# Mutating a nanobody against a bacterial response regulator

The target was a response regulator transcription factor from Eubacteriales, possibly just one domain of it.

Target sequence: MRRHILTIGIRGCLLNTLENTAQKEQVQIISQSSMETAEWLLAHRRFAVVICDLELFLQRTPNFLNEIRQQPPYIIVIGNAGTKYDWRVEDDADLFLSYQTPLSKLWAIITSALSSRADD

Starting nanobody, numbered sequentially along the chain: QVQLVQSGGGLVQAGGSLRLSCAASVRNASIIVIGWYRQAPGKQRELVADILGDGEKNYADSGKGRFTISRDNAKNTVYLQMNRLKPEDTAVYYCHAIYEGRRVGQAWGQGTQVTVSS

Modelled complex:
């Protein structure tokens, strides 16, 4: 699997920090601000990791879910503490984190997901 | 594969102390981060403390200064020392690990009740 990360709705300092860290590690980040463009990309490209804002993830469509099932990336959803959602949403992603997650923890998880033993 | 077995917990008076233990059984995997969450009745599960593979520790504000996380690498065991306990600390405490096997996965311990009486 190529070392590509798709971000969906991740903005500001977090996105800048992720992009800087990924550049140092020779990892490509492709960033989208909408589910529609992310869905199109997932139909046409493979990603090892997807990082999606929770509020956008709640707007996911059956088509989005079908695309990720074809060649599943590791899916991290990041949201604000206290955001309510149907617990069944957790069946559609691999990991839920808060925006307050320290960068060191987040990057350790991303690095491990990119290095998945399935690539061996 | 990671399996987490918890011990410790129980009933304690306010101001008292408890130590929680979480023994990790690790097979064909490596732990990225391990620590504790807690859930009081009617509340969302919340992080208490965790420790990364490199030893970096993180604490939630609610227990900061009172709780200490530590790890014994030889025993593959993580401890949560909880001092100056308050009734607000009453919850079920869960050990949680994020690990890398074939994919990044999660494991939860069985949970242990901590009850702090006033």
């Amino acid at each position: 699997m190529r070392r590509h990360i798709l971000t969906i709705g991740i903005r500001g300092c977090l996105l800048n920090t992720l992009e800087n860290t990924a550049q140092k590690e020779q990892v490509q980040i492709i960033s989208q601000s909408s589910m529609e463009t992310a869905e199109w990309l997932l139909a046409h490209r493979r990603f090892a990791v997807v990082i999606c804002d929770l509020e956008l993830f709640l707007q996911r469509t059956p088509n989005f879910l079908n695309e990720i099932r074809q060649q599943p990336p590791y899916i991290i959803v990041i949201g604000n503490a206290g955001t309510k959602y149907d617990w069944r949403v957790e069946d559609d992603a691999d990991l839920f984190l808060s925006y307050q997650t320290p960068l060191s923890k987040l990057w350790a998880i991303i690095t491990s997901a990119l290095s998945s033993r399935a690539d061996d | 594969q990671v399996q987490l077995v918890q011990s410790g917990g129980g009933l304690v008076q306010a101001g008292g102390s408890l130590r929680l233990s979480c023994a990790a059984s690790v097979r064909n995997a490596s732990i990225i981060v391990i620590g504790w969450y807690r859930q009081a009745p009617g509340k969302q599960r919340e992080l208490v403390a965790d420790i990364l593979g490199d030893g970096e520790k993180n604490y939630a504000d609610s227990g900061k200064g009172r709780f200490t996380i530590s790890r014994d690498n030889a025993k593959n065991t993580v401890y949560l020392q909880m001092n100056r306990l308050k009734p607000e600390d009453t919850a079920v405490y869960y050990c949680h690990a994020i690990y890398e096997g074939r994919r990044v996965g999660q494991a939860w311990g069985q949970g242990t009740q901590v009850t702090v009486s006033s």

All structures and effects on binding described here were computed predictions, and none was measured.

1. The first trial was Gln106Phe, in the binder's CDR3. The glutamine had hydrogen-bonded to the backbone of the target's Asp94 and rested against its Leu95. What the mutation produced was much weaker predicted binding, so the starting design remained the reference, the best design so far. The variant could not be placed reliably on the target. A phenyl ring cannot make that hydrogen bond, which may explain the loss.

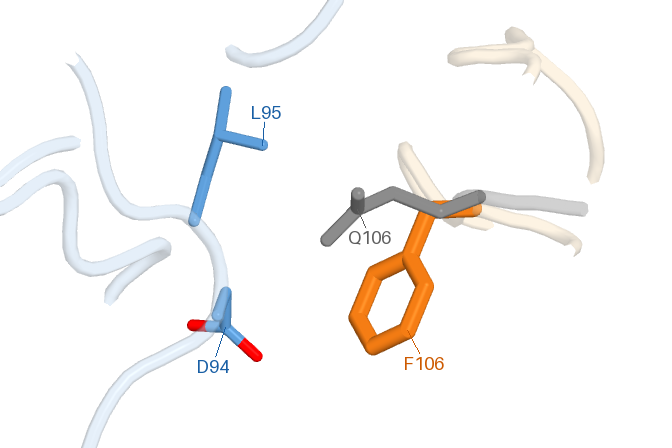
Gln106Phe beside the target's Asp94 and Leu95, with the old side chain in gray, the new one in orange and target residues in blue. Each close-up shows one of several predicted models, with close polar atoms joined by dashes; some don't hold up in repeat predictions, and the text doesn't count them.

2. Leu52Phe changed a CDR2 leucine that lay against the target's Ser104 and Lys105. With this mutation, binding was predicted to be far poorer, and leucine stayed. No dependable binding arrangement emerged, so it was only a guess that the larger, rigid ring did not fit.

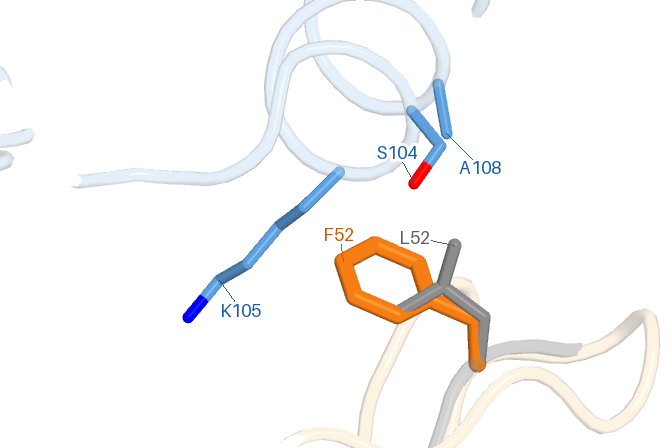
Leu52Phe, overlaid on the earlier design's pose, with the target's Ser104, Lys105 and Ala108.

3. Asn58His replaced a CDR2 asparagine that touched Pro102 in a target loop. In terms of predicted binding, it made the binder superior to the reference, and it was carried forward. Histidine kept the proline contact and added a hydrogen bond to the target's Ser104, probably because its ring offered both a flat face and a polar nitrogen within reach.

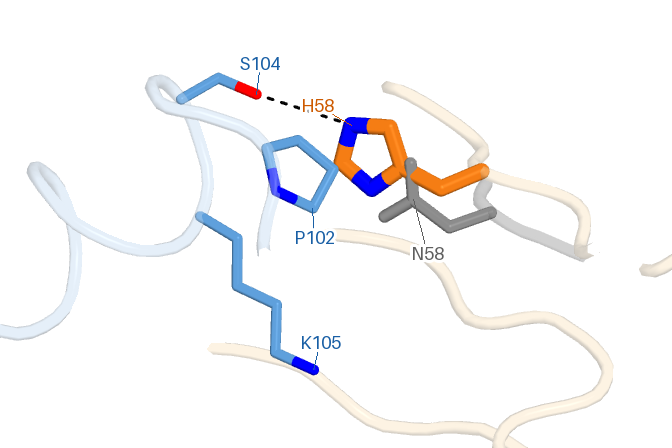
Asn58His with the target's Pro102, Ser104 and Lys105.

4. His58Leu exchanged that histidine, with its contacts to the target's Pro102 and Ser104, for a nonpolar residue. Once it was made, the binder was expected to grip more loosely than the reference, so histidine stayed. Leucine touched the target's Pro102 and Lys105 but could not bond to the serine, suggesting that packing alone was a poor substitute.

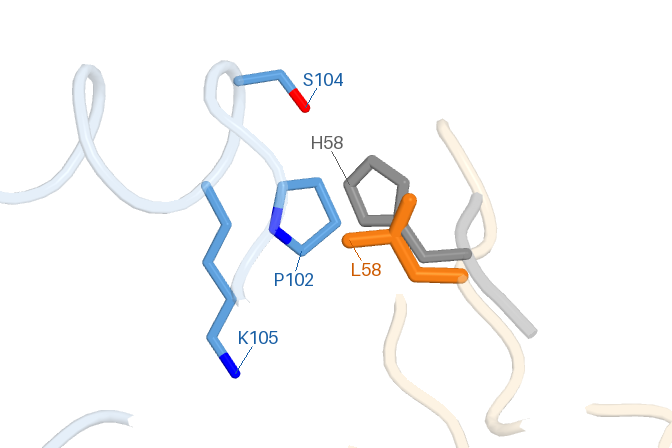
His58Leu with the target's Pro102, Ser104 and Lys105.

5. Glu100Gln neutralized a CDR3 glutamate that, in the current reference, touched and hydrogen-bonded to the target's Ser112. This was computed to be an affinity-enhancing change, and the variant became the reference. Glutamine still touched the serine but without the hydrogen bond, and the binder's framework residue Gln44 lost its bond to the backbone of the target's Gly82. These contacts did not explain the gain.

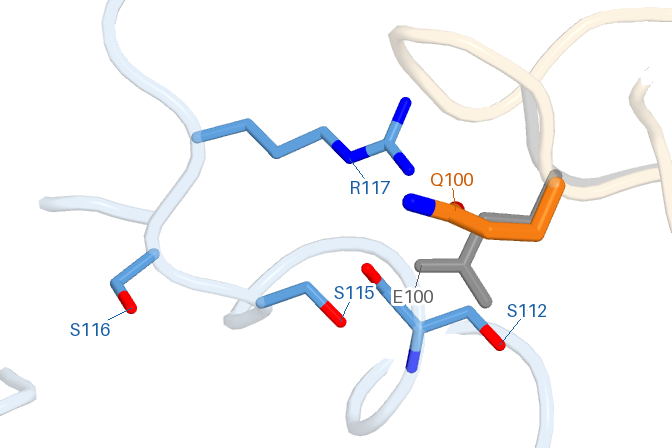
Glu100Gln with the target's Ser112, Ser115, Ser116 and Arg117.

6. Ile32Lys put a charge in CDR1, where isoleucine had nestled against Ala108, Ile109 and Ser112 on a target helix. What it produced was weaker modelled binding, and it was dropped. Lysine only grazed Ser112, probably because this largely nonpolar patch had little to offer a flexible, charged side chain.

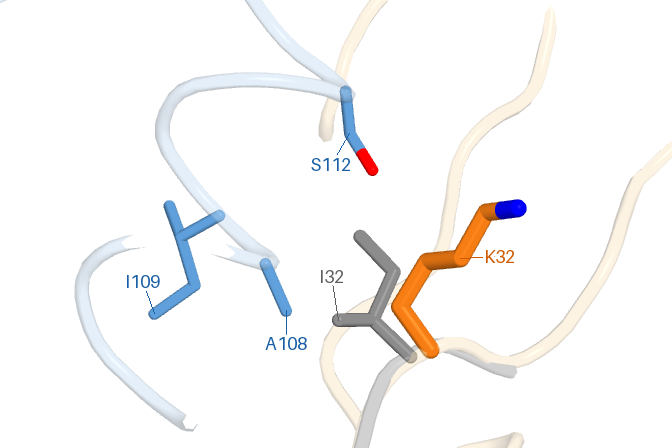
Ile32Lys with the target's Ala108, Ile109 and Ser112.

7. Ser30Thr and Ile32Val came together in CDR1. The serine had no lasting contact with the target, while the isoleucine met the target's Ala108, Ile109 and Ser112. With both made, binding was predicted to be comparable, and neither was kept. Thr30 likewise made no stable contact. The shorter valine lost Ser112 but held Ala108 and Ile109, which may have been the part of the patch that mattered.

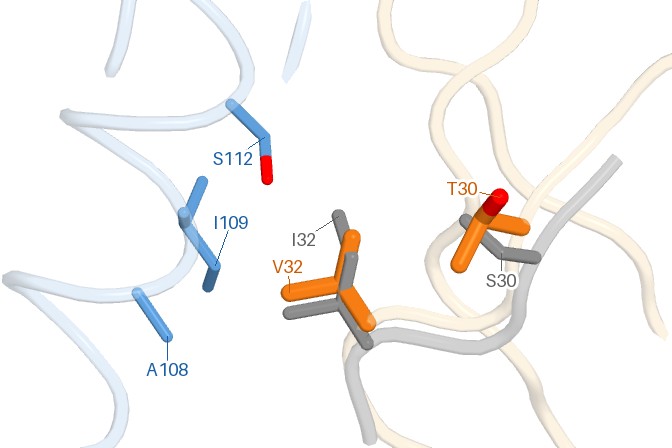
Ile32Val and Ser30Thr with the target's Ala108, Ile109 and Ser112.

8. Gln100Arg introduced a positive charge where glutamine leaned on the target's Ser112. In terms of predicted binding, it left the binder on par with the reference, which stood. Arginine made the same contact, suggesting room for a longer side chain but no reward for it.

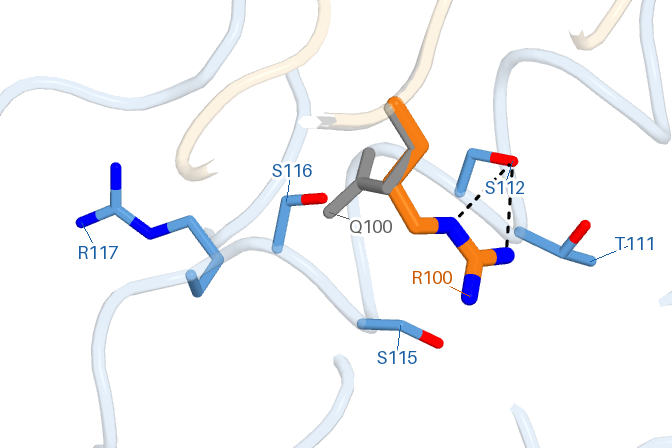
Gln100Arg with the target's Thr111, Ser112, Ser115, Ser116 and Arg117.

9. Ser30Thr returned alongside Gly105Glu in CDR3. Neither original residue touched the target consistently. Once both mutations were made, the binder was expected to grip more tightly than the reference, and both were carried forward. The new residues made no persistent contact either, although the binder's Gln44 regained its hydrogen bond to the backbone of the target's Gly82. The benefit may have been indirect, perhaps through loop shape, and could not be assigned to either mutation alone.

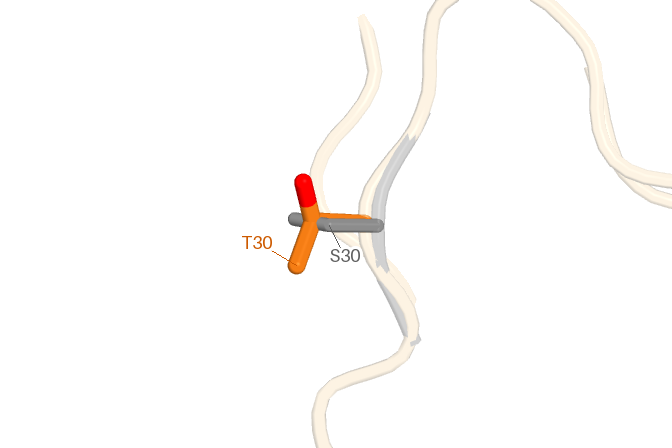
Ser30Thr, with no target residue near enough to be drawn.

10. His58Asp was paired with Gln100Arg. The histidine had touched the target's Pro102 and bonded to its Ser104, while the glutamine touched the target's Ser112 and by now bonded to its Ser116. The pair was computed to be strongly affinity-reducing and was discarded. Asp58 kept only the proline contact, and Arg100 lay against the target's Ser112 and Ser115 without the Ser116 bond. The binder's Gln44 traded its bond to the target's Gly82 for contact with nearby Lys84. Since Gln100Arg alone had been neutral, albeit on an earlier reference, losing the histidine was the likelier cause.

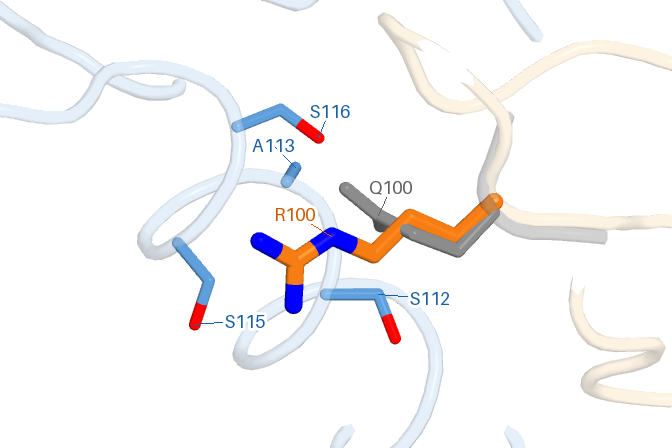
Gln100Arg with the target's Ser112, Ala113, Ser115 and Ser116.

11. Arg103Lys altered a CDR3 arginine that formed a salt bridge with the target's Asp94, rested on its Tyr74 and sat near its similarly charged Arg117. What this produced was essentially unaltered predicted binding, and arginine stayed. Lysine kept the salt bridge while losing both the tyrosine contact and the close approach to Arg117, changes that may have offset each other.

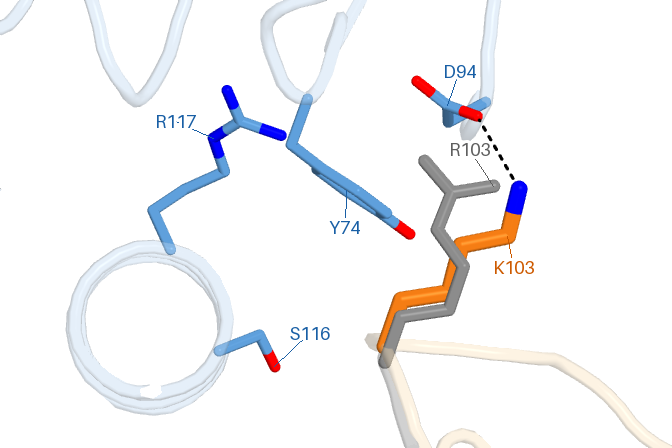
Arg103Lys with the target's Tyr74, Asp94, Ser116 and Arg117.

12. Leu52Ser put a small polar residue where leucine pressed against the target's Ser104 and Lys105. With this mutation, binding was expected to be far poorer, and the reference stood. Serine made no sustained contact. The binder's His58 also lost its bond to the target's Ser104, and Gln44 let go of the target's Gly82, hinting that leucine's bulk helped seat the wider interface.

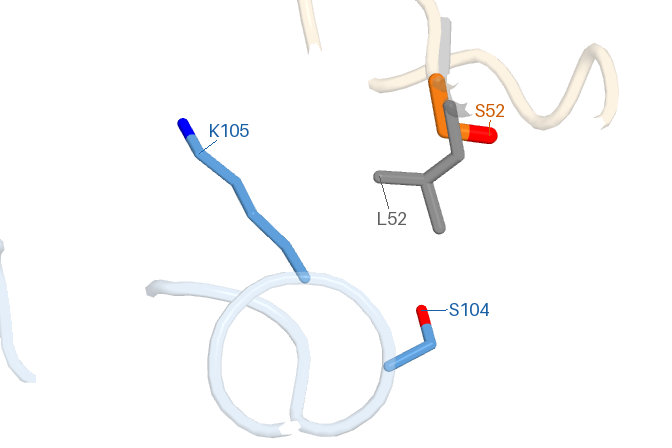
Leu52Ser with the target's Ser104 and Lys105.

13. Leu52Glu placed an acid at the same spot against the target's Ser104 and Lys105. In terms of modelled binding, it made the binder far inferior to the reference and was not kept. Glutamate touched both residues and hydrogen-bonded to Ser104 and the Lys105 backbone, while the binder's His58 lost its own Ser104 bond. The new bonds perhaps failed to repay that loss and the cost of stripping water from a charge.

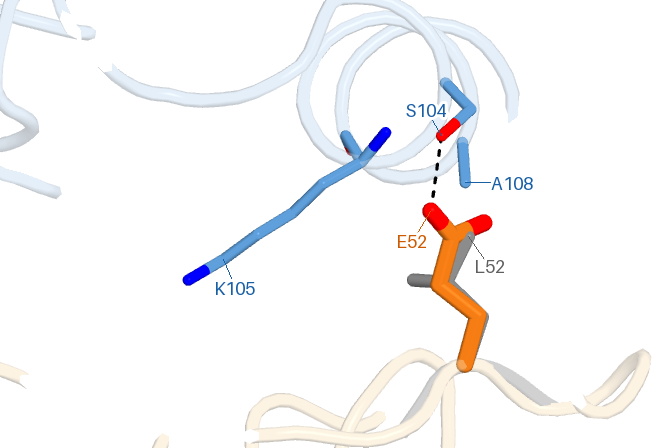
Leu52Glu with the target's Ser104, Lys105 and Ala108.

14. Leu52His swapped the leucine touching the target's Ser104 and Lys105 for a polar ring. Once it was made, the binder was predicted to grip far more loosely than the reference, so leucine stayed. As with phenylalanine, the complex was too uncertain to read contacts from, consistent with a site unsuited to flat rings.

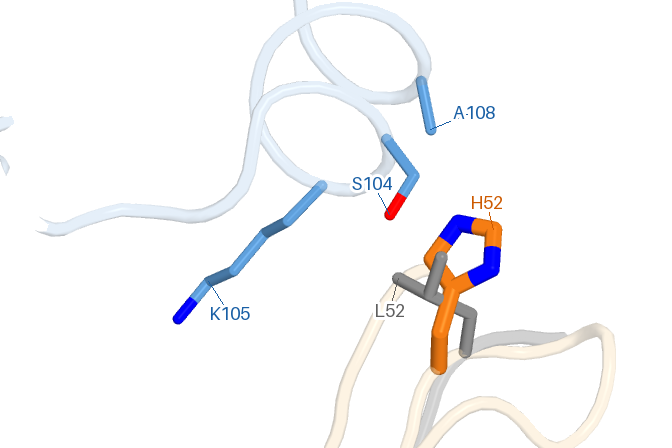
Leu52His with the target's Ser104, Lys105 and Ala108.

15. Val33Asp replaced a CDR1 valine that lay against the target's Lys105. This was computed to be an affinity-neutral change and was not adopted. Aspartate kept the contact and added a salt bridge to the lysine, but the binder's Gln44 and His58 lost their respective bonds to the target's Gly82 and Ser104. Gain and losses may have cancelled.

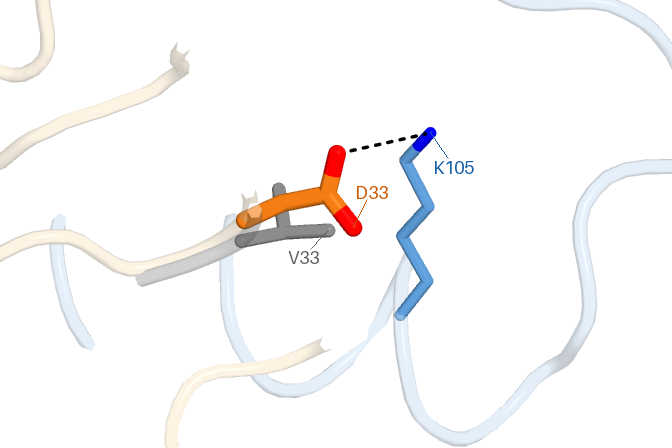
Val33Asp with the target's Lys105.

16. Asp50Glu lengthened a CDR2 acid that formed a salt bridge with the target's Lys105. What it produced was about the same predicted binding, and aspartate stayed. Glutamate preserved the bridge and also lay against the lysine, while the binder's Gln44 lost its bond to the target's Gly82. Either acid seemed able to serve here.

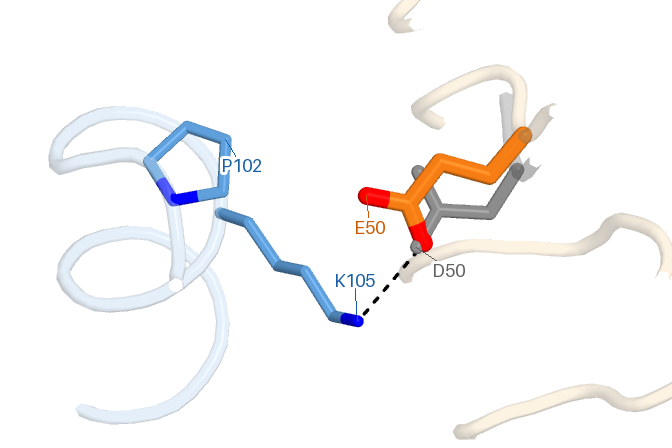
Asp50Glu with the target's Pro102 and Lys105.

The best design overall came from trial 9 and carried Ser30Thr, Asn58His, Glu100Gln and Gly105Glu. It was predicted to bind far better than the starting nanobody, with a confidently modelled interface.

Final sequence: QVQLVQSGGGLVQAGGSLRLSCAASVRNATIIVIGWYRQAPGKQRELVADILGDGEKHYADSGKGRFTISRDNAKNTVYLQMNRLKPEDTAVYYCHAIYQGRRVEQAWGQGTQVTVSS

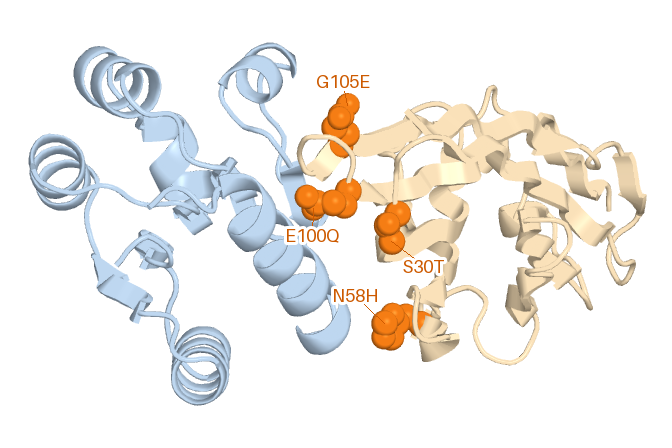
The final complex, with the target in pale blue, the binder in pale orange and side chains that differ from the start as orange spheres.

The predictions favored a binder that covered the target's helical face from Ser104 to Ser116 with aliphatic side chains and well-placed polar partners. Binder position 52 was especially demanding: leucine far outperformed the small, acidic and ring-shaped replacements tried. Position 32 suited isoleucine or valine against the target's Ala108 and Ile109. Position 58 did best with histidine, which reached both Pro102 and Ser104 on the target. At position 100, glutamine beat glutamate, and arginine added nothing. Thr30 and Glu105 were favored as a pair, without lasting contacts of their own.

The modelled interface also paired the target's Lys105 with either acid at binder position 50, and its Asp94 with arginine or lysine at position 103. The binder's Gln106 bonded to the backbone of that aspartate and was much preferred to phenylalanine. The binder's Gln44, Glu56, Ile98 and Val104 made contacts too, but were never varied. The predictions argued against replacing Leu52, putting lysine at position 32, or giving up the hydrogen bonds of His58 and Gln106, and they showed no gain from new polar contacts that came at the expense of existing ones.